Designing an antibody Fv against an EF-hand domain-containing protein

The target is an EF-hand domain-containing protein from a Chloroflexota bacterium.

Target sequence, possibly one domain of the protein: MSKTFDELMKVLDEKGKIEDEVAKKIIEEHGALSDEEKKQLASAIKMKKALTESKDDADKKDDGEVGMDDYLAALSVMDSDDASEEDKKKAKEAIEKFESQ

Starting heavy and light chains, each numbered sequentially: VH: DVQLQESGPSLVKPSQTLSLTCSVTGDSITDNYVSWIRKFPGNRLEYMGYVLYRGKSYYNPSLKSRISITRDTSKNQYYLDLNSVTTEDTATYYCANNLLRYWGQGTLVTVSA VL: DIVLTQSPATLSVTPGNSVSLSCRASQSILLNLHWYQQKSHESPRLLIKYGYRLASGIPSRFRGRGRGTRFRLSINSVETEDFGMYFCQQDYQLPFTFGGGTKLEIK

In silico complex, binder last:
């Protein structure tokens, strides 16, 4: 496991979520995740997010920025056998935008 | 920290409904959800289901129409109802929170005529 | 359902020796595998999260490794307080499932 992965998992474990600014700092300091590490991180967050209702989801506004939650959701879409080509295209765009930010 | 405590009868007759309460203290500021897990004689563990703070629930298909998990947010209590029990439902019942990080002490329920 | 197969069912060890416990999943669960200890008359205690991450307050003699379908829990220099049941559990998909357990007992 890379240092980046270990640090992100530590934050998830301690805080229950990974804030965008924290993720950006970790990635900037220790480098990008591998494709396998992205899958592993997405899987760890998916179940926690599914079991934790967010009061803010209904009122969330799109500010044009791709955050960590959106990034991980997009990764999950790319791994889905059931996702449409349109959905995979949108997911790929979100992945690329987050990684360039 | 979160503390969970199971309560309810220790003996239930076949065909009756097993009803347990999980009382949660140390109230988390996150959305609380509670899972129910049981441990059979012979150390087999079975995940039964959950209920979220806002009432959405999941039930293990193995328990299907026999199970109901509900909550009362004003009391910070979560309830397990298991209908039409048989001796095969004899187990220690646990409630748990936070992806099974915090567990109650467990309560043994015996189903016997 | 995802089946977790633990082996051995029973492991006898003299305190001070090291052991390794196995958990095998019927399909890949990535890192979504957790280890619990349960002593007699106690609730399960979380030891390892996500295959390798040591839970808070757990001694460093406990080590987890593995990903995908094969996972191991190692205990270096077993202490008398370590005897009891050990379970693996997956949260990759619902329903969550547990392994059948490994009993660690004194030789």
């Amino acid at each position: 496991m890379s240092k980046t992965f270990d640090e992100l998992m530590k934050v998830l474990d301690e805080k229950g979520k990974i804030e965008d600014e924290v993720a950006k700092k970790i990635i900037e300091e220790h480098g990008a995740l591998s494709d396998e590490e992205k899958k592993q991180l997405a899987s760890a967050i998916k179940m926690k997010k599914a079991l934790t209702e967010s009061k803010d989801d209904a009122d969330k506004k799109d500010d044009g920025e791709v955050g960590m939650d959106d990034y991980l959701a997009a990764l999950s879409v790319m791994d889905s056998d059931d996702a449409s080509e349109e959905d995979k295209k949108k997911a790929k765009e979100a992945i690329e935008k987050f990684e360039s930010q | 920290d979160v503390q969970l405590q199971e309560s309810g009868p220790s003996l239930v007759k076949p065909s009756q409904t097993l009803s347990l309460t999980c009382s949660v203290t140390g109230d988390s500021i996150t959305d609380n959800y509670v899972s129910w897990i049981r441990k059979f004689p012979g150390n087999r563990l079975e995940y039964m289901g959950y209920v979220l703070y806002r009432g959405k629930s999941y039930y293990n298909p193995s328990l299907k129409s026999r199970i109901s998990i509900t909550r009362d947010t004003s009391k910070n209590q979560y309830y397990l109802d298991l209908n039409s029990v048989t001796t095969e439902d004899t187990a220690t019942y646990y409630c748990a929170n936070n992806l099974l990080r915090y567990w109650g002490q467990g309560t043994l329920v015996t189903v016997s005529a | 359902d995802i089946v977790l197969t633990q082996s051995p069912a029973t492991l006898s060890v003299t305190p001070g020796n090291s052991v390794s416990l196995s958990c095998r999943a019927s399909q890949s669960i990535l890192l979504n595998l957790h280890w619990y200890q349960q002593k007699s008359h106690e609730s399960p205690r979380l030891l390892i999260k996500y295959g390798y991450r040591l839970a808070s307050g757990i001694p460093s003699r406990f080590r987890g490794r593995g990903r995908g379908t094969r996972f191991r829990l190692s205990i270096n220099s077993v202490e008398t307080e370590d005897f009891g049941m050990y379970f693996c559990q997956q949260d990759y998909q619902l329903p969550f499932t547990f392994g059948g357990g490994t009993k660690l007992e004194i030789k």

Every structure and binding effect described here is a computed prediction, and nothing has been measured.

1. What happens with heavy Y to T at position 33, heavy K to G at position 56 and light Y to L at position 52? The predicted effect is negative, so the starting design remains the baseline. There, heavy Y33 rests against target L51, light Y52 touches target F5 and hydrogen-bonds to D6, and heavy K56 has no stable partner. The variant cannot be placed reliably, and no single replacement can be blamed.

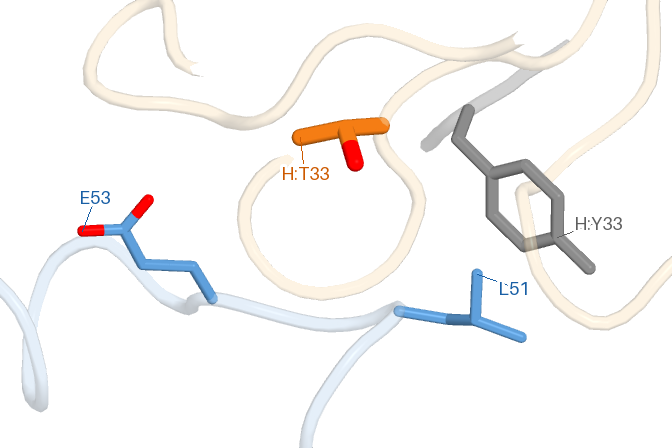
Heavy Y to T at position 33, with the old side chain gray, the new one orange, and target L51 and E53 blue. The close-ups each come from a single predicted structure, whose polar contacts are dashed; the text goes by what most predictions agree on, which may be fewer bonds.

2. What does heavy Y to G at position 33 do? The design is more likely to bind, by the model, and becomes the baseline. Glycine gives up the contact with target L51, and heavy L52 leaves target E53. In exchange, heavy N98 meets target L51 and hydrogen-bonds to its backbone, while heavy L99 reaches target T52. Removing the ring may let CDR-H3 settle closer.

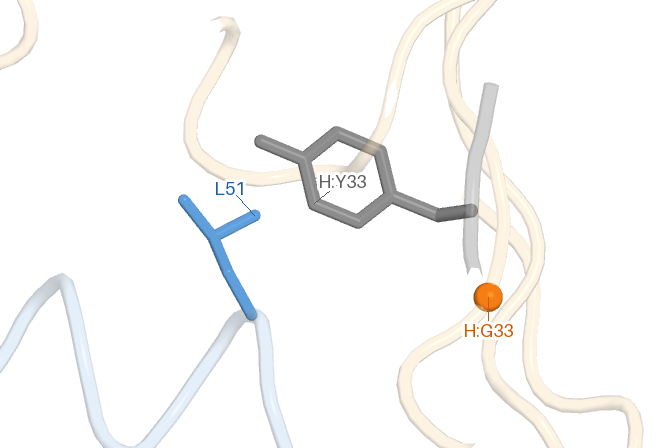
Heavy Y to G at position 33, with target L51.

3. How does heavy L to F at position 99 fare? The predicted effect is neutral, and leucine stays. The ring keeps this CDR-H3 residue's contacts with target K48 and L51 but misses T52. Heavy N98 loses its hydrogen bond, and heavy R101 its salt bridge to target D13. Possibly offsetting this, R101 escapes the like charge of target K48, and heavy L52 regains target E53.

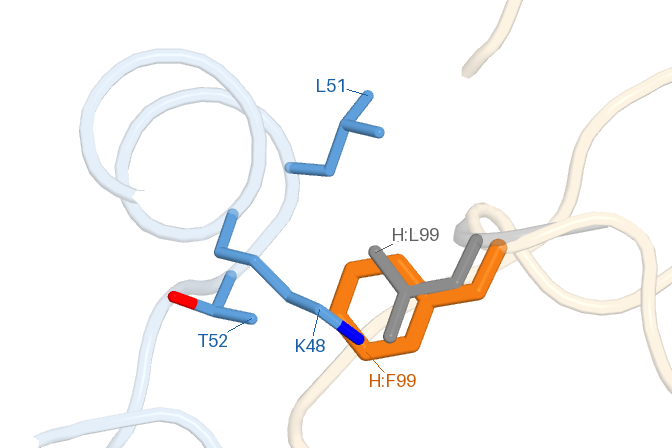
Heavy L to F at position 99, with target K48, L51 and T52.

4. What follows from light L to M at position 31, Y to I at position 52 and F to N at position 96? By the model, binding is less likely, and the baseline holds. Light M31 keeps target Q40 and adds a backbone hydrogen bond there, but loses target M1 and F5. Light I52 loses the tyrosine's contacts with target M1, F5 and D6, and light N96 leaves target M47 and L51. Uncovering these hydrophobic patches is a plausible shared cause.

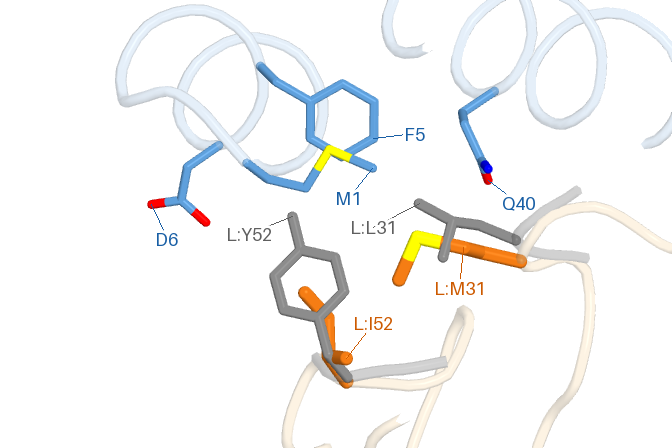
Light L to M at position 31 and Y to I at position 52, with target M1, F5, D6 and Q40.

5. What about heavy L to R at position 52, in CDR-H2? Predicted binding is about the same, so the baseline is retained. Arginine touches target L51 as leucine does, and adds hydrogen bonds to the target backbone at K49 and A50 and a salt bridge with E53. The cost of drawing a charged group out of water may cancel these gains.

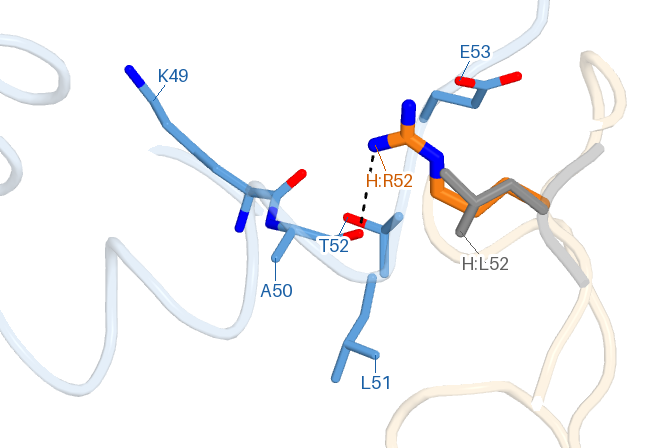
Heavy L to R at position 52, with target K49 through E53.

6. How does the design respond to heavy R to H at position 54? It is about as likely to bind, by the model, and arginine stays. Contacts shift from target E53 and A58 to E53, S54 and K55, while light L30 picks up target K39. The target loop around E53 seems to accept either side chain.

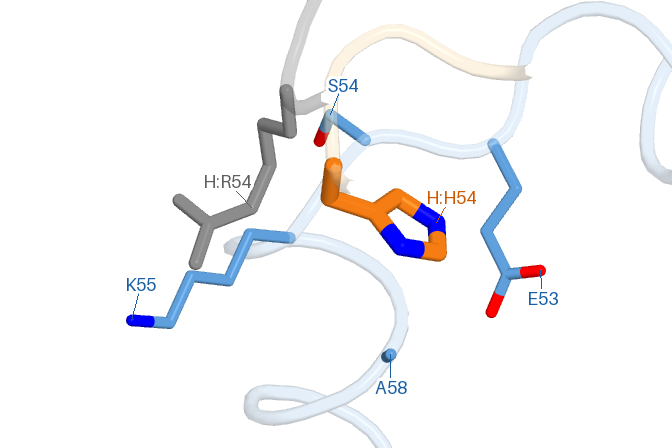
Heavy R to H at position 54, with target E53, S54, K55 and A58.

7. What comes of heavy Y to F at position 53, heavy L to N at position 99 and light Y to L at position 92? The predicted effect is strongly negative, and none is kept. Heavy L99 lies against target K48, L51 and T52, whereas asparagine only grazes K48, and heavy N98 also loses target L51. Heavy F53 trades target K55 for a faint touch on E53, and light position 92 remains marginal. CDR-H2 gains backbone hydrogen bonds to target E53, but the loosening of CDR-H3 may outweigh them.

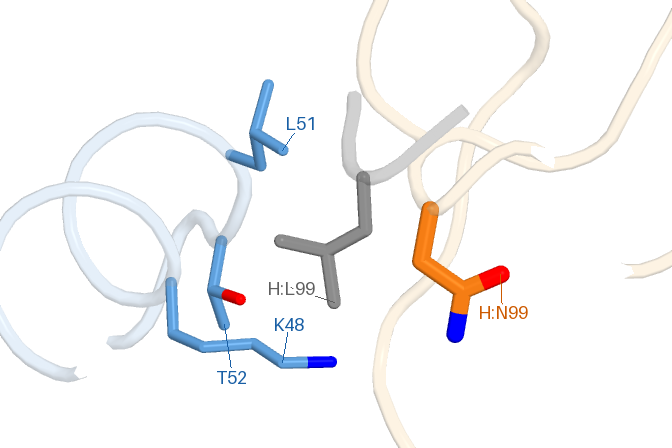
Heavy L to N at position 99, with target K48, L51 and T52.

8. What if heavy Y to N at position 53 accompanies light N to L at position 32 and light Y to K at position 50? Binding is far less likely, by the model, and the baseline stands. In the baseline, heavy Y53 touches target K55, light N32 hydrogen-bonds to target S43, and light Y50 covers target M9 and A44. Leucine cannot make that bond, and lysine probably suits that nonpolar patch poorly, but there is no dependable modelled complex to confirm either explanation.

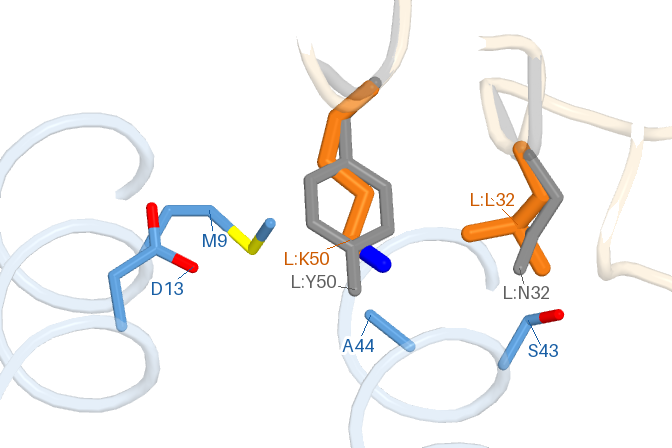
Light Y to K at position 50 and N to L at position 32, overlaid on the baseline's pose with target M9, D13, S43 and A44.

9. What does light N to Y at position 32 do alone? It has a large negative predicted effect, so asparagine stays. The baseline's hydrogen bond to target S43 gives way to an uncertain placement of the whole antibody. This CDR-L1 site probably has room for a small polar group and too little for a ring.

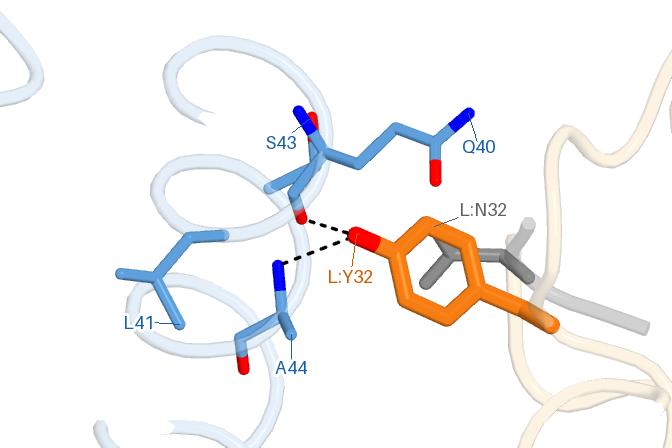
Light N to Y at position 32, with target Q40, L41, S43 and A44.

10. And light L to W at position 31? The variant is much less likely to bind, by the model, and is set aside. Tryptophan touches target M1, F5 and Q40, just as leucine does. Light Y52 loses target M1, and heavy R101 loses both its salt bridge to target D13 and its unfavorable closeness to K48. Crowding is possible, but the contacts do not explain so large a drop.

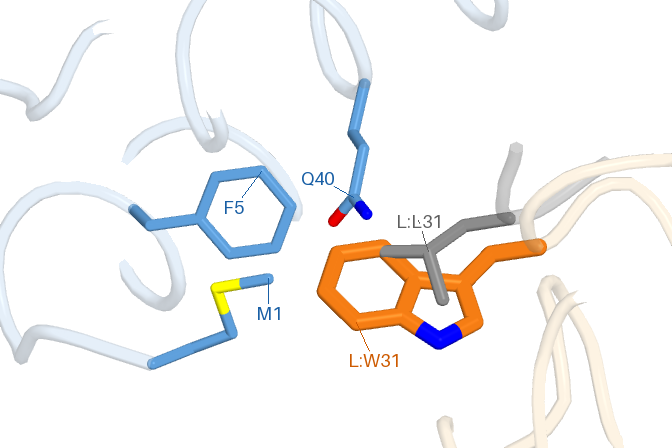
Light L to W at position 31, with target M1, F5 and Q40.

11. What results from heavy N to Q at position 32, light L to W at position 30 and light F to A at position 96? Together their predicted effect is negative, leaving the baseline in place. Heavy Q32 turns a faint touch on target T52 into a firm one, and light W30 extends from target Q40 to E36, K39 and S43. However, light A96 loses target M47 and L51, and light L31 loses target M1. Wider contact with polar residues may not repay the lost hydrophobic packing.

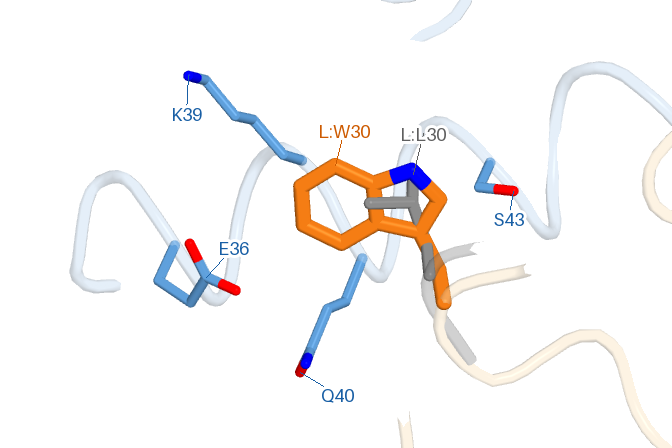
Light L to W at position 30, with target E36, K39, Q40 and S43.

12. How does heavy L to S at position 52 turn out? By the model, it makes binding less likely, and it is not kept. Leucine presses against target L51, while serine only brushes L51 and E53. The position appears to need a longer carbon chain to reach that surface.

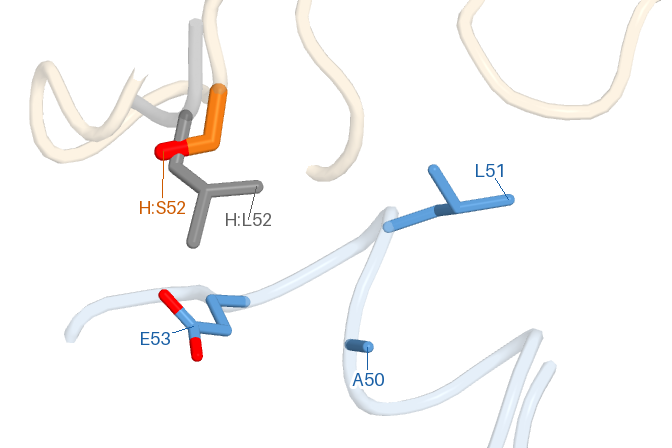
Heavy L to S at position 52, with target A50, L51 and E53.

13. What is the effect of heavy Y to A at position 50? The prediction is negative, and tyrosine remains. Its ring lies against target L51, whereas alanine has no lasting contact. This again suggests that covering the hydrophobic L51 side chain matters.

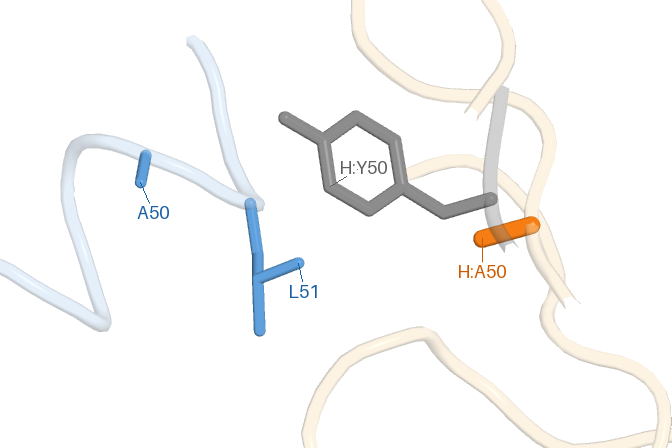
Heavy Y to A at position 50, with target A50 and L51.

14. What happens with light Y to W at position 52, in CDR-L2? Binding becomes far less likely, by the model, so the baseline continues. Tryptophan still touches target D6 but loses the hydrogen bond to it and the packing against M1 and F5. Light L31 also leaves target M1. Tyrosine seems to fit because it offers both a ring for the nonpolar pair and a hydroxyl for the acid.

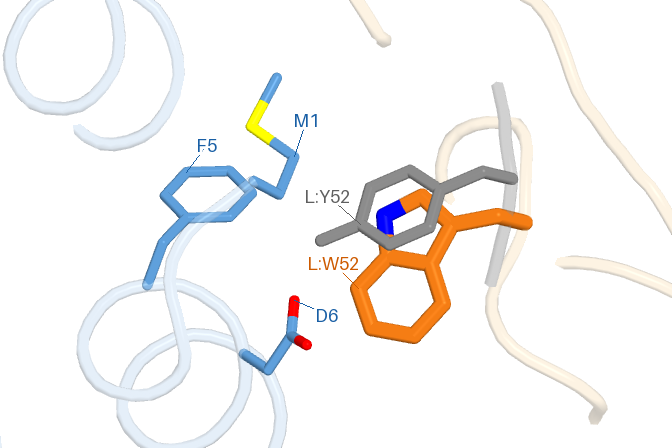
Light Y to W at position 52, with target M1, F5 and D6.

15. What does light D to A at position 91 bring? The predicted effect is positive, and the replacement joins the baseline. In CDR-L3, aspartate sits against target M47, which alanine scarcely reaches. Removing a charge from beside this nonpolar side chain may relieve a penalty. New hydrogen bonds link heavy Y50 to the target backbone at A50, and light L31 and N32 to target Q40. Heavy R101 loses its salt bridge to target D13, and light R53 its hydrogen bond to the target backbone at D6.

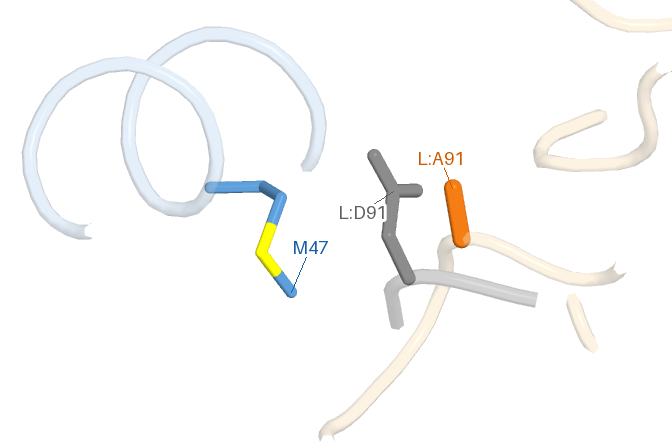
Light D to A at position 91, with target M47.

16. What about heavy T to I at position 30, heavy L to K at position 52 and light F to R at position 96? This design is more likely to bind, by the model, and all three enter the baseline. Heavy I30 reaches target K15 and G16, where threonine has no stable contact. Heavy K52 keeps target L51 and E53, adds A50 and T52, and hydrogen-bonds to the target backbone at K49 and T52. Its long stem and terminal amine plausibly suit this helix end. Light R96 keeps target L51 but loses M47. The credit belongs to the set.

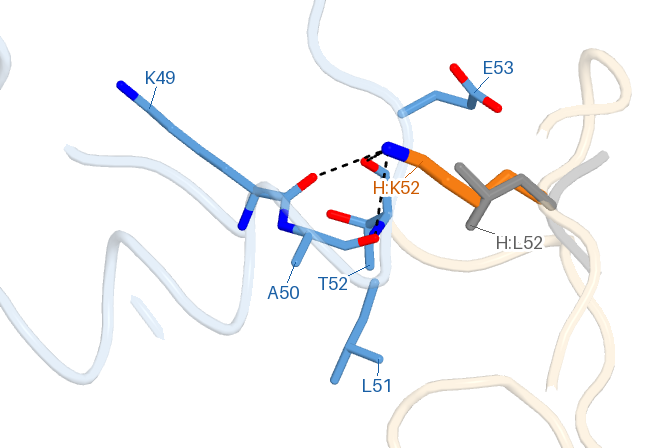
Heavy L to K at position 52, with target K49 through E53.

17. How does light A to V at position 91 compare? The predicted effect is neutral, and alanine stays. Both side chains only skim target M47, which fits the idea that shedding aspartate matters more than adding packing here.

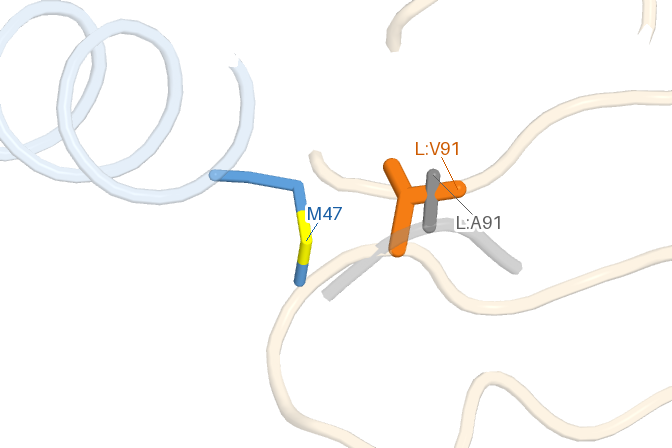
Light A to V at position 91, with target M47.

18. What follows from light L to Y at position 31, K to N at position 49 and Y to V at position 50? The predicted effect is strongly negative, and the baseline is unchanged. Light Y31 keeps target M1 and Q40 and adds a hydrogen bond to E36. Light N49, in the framework, loses the salt bridge to target D13, while light V50 loses target A44 and hardly reaches M9. Those losses probably dominate, though neither is tested alone.

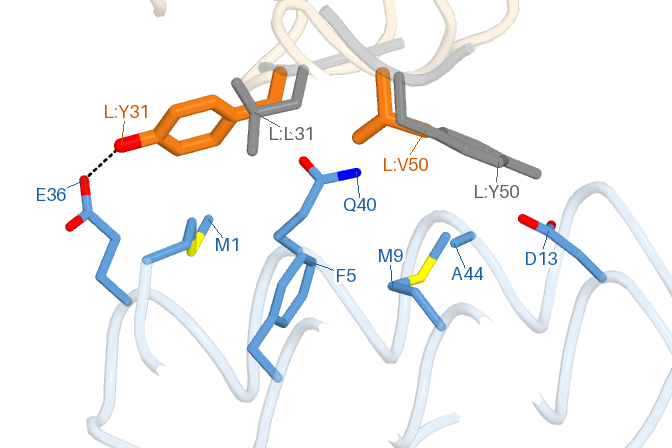
Light L to Y at position 31 and Y to V at position 50, with target M1, M9, E36, Q40 and A44.

The best design comes from trial 16 and, by the model, is far more likely to bind than the start, with a confidently predicted interface. Its heavy chain carries T to I at position 30, Y to G at position 33 and L to K at position 52. Its light chain carries D to A at position 91 and F to R at position 96.

Final sequences: VH: DVQLQESGPSLVKPSQTLSLTCSVTGDSIIDNGVSWIRKFPGNRLEYMGYVKYRGKSYYNPSLKSRISITRDTSKNQYYLDLNSVTTEDTATYYCANNLLRYWGQGTLVTVSA VL: DIVLTQSPATLSVTPGNSVSLSCRASQSILLNLHWYQQKSHESPRLLIKYGYRLASGIPSRFRGRGRGTRFRLSINSVETEDFGMYFCQQAYQLPRTFGGGTKLEIK

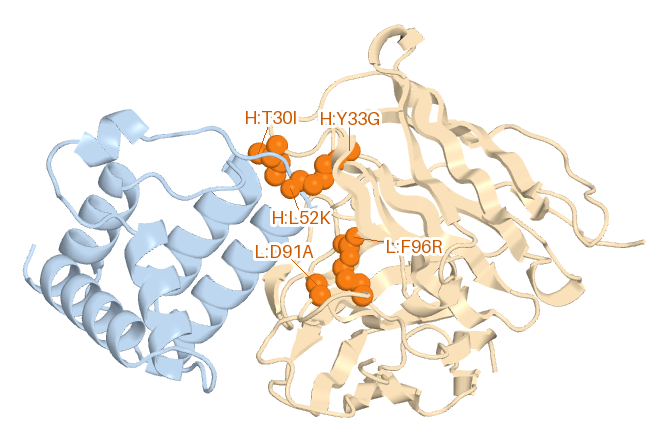
The whole final complex, with the target pale blue, the binder pale orange and the side chains that differ from the start as orange spheres.

In the heavy chain, the predictions favor surrounding target L51 and hydrogen-bonding to the nearby backbone. That means tyrosine at position 50, a long side chain at 52, asparagine at 98 and a sizable hydrophobic residue at 99, with glycine at 33 apparently making room. Shrinking position 50 or 52 is disfavored.

In the light chain, they favor leucine at position 31 against target M1 and Q40, a small polar asparagine at 32 for target Q40 and S43, tyrosine at 52 for target M1, F5 and D6, and a small uncharged residue at 91 beside target M47. Combined replacements also suggest keeping light K49 opposite target D13 and light Y50 over target M9 and A44. The clearest single replacements to avoid are tryptophan at light 31 or 52 and tyrosine at light 32, each of which sharply lowers predicted binding.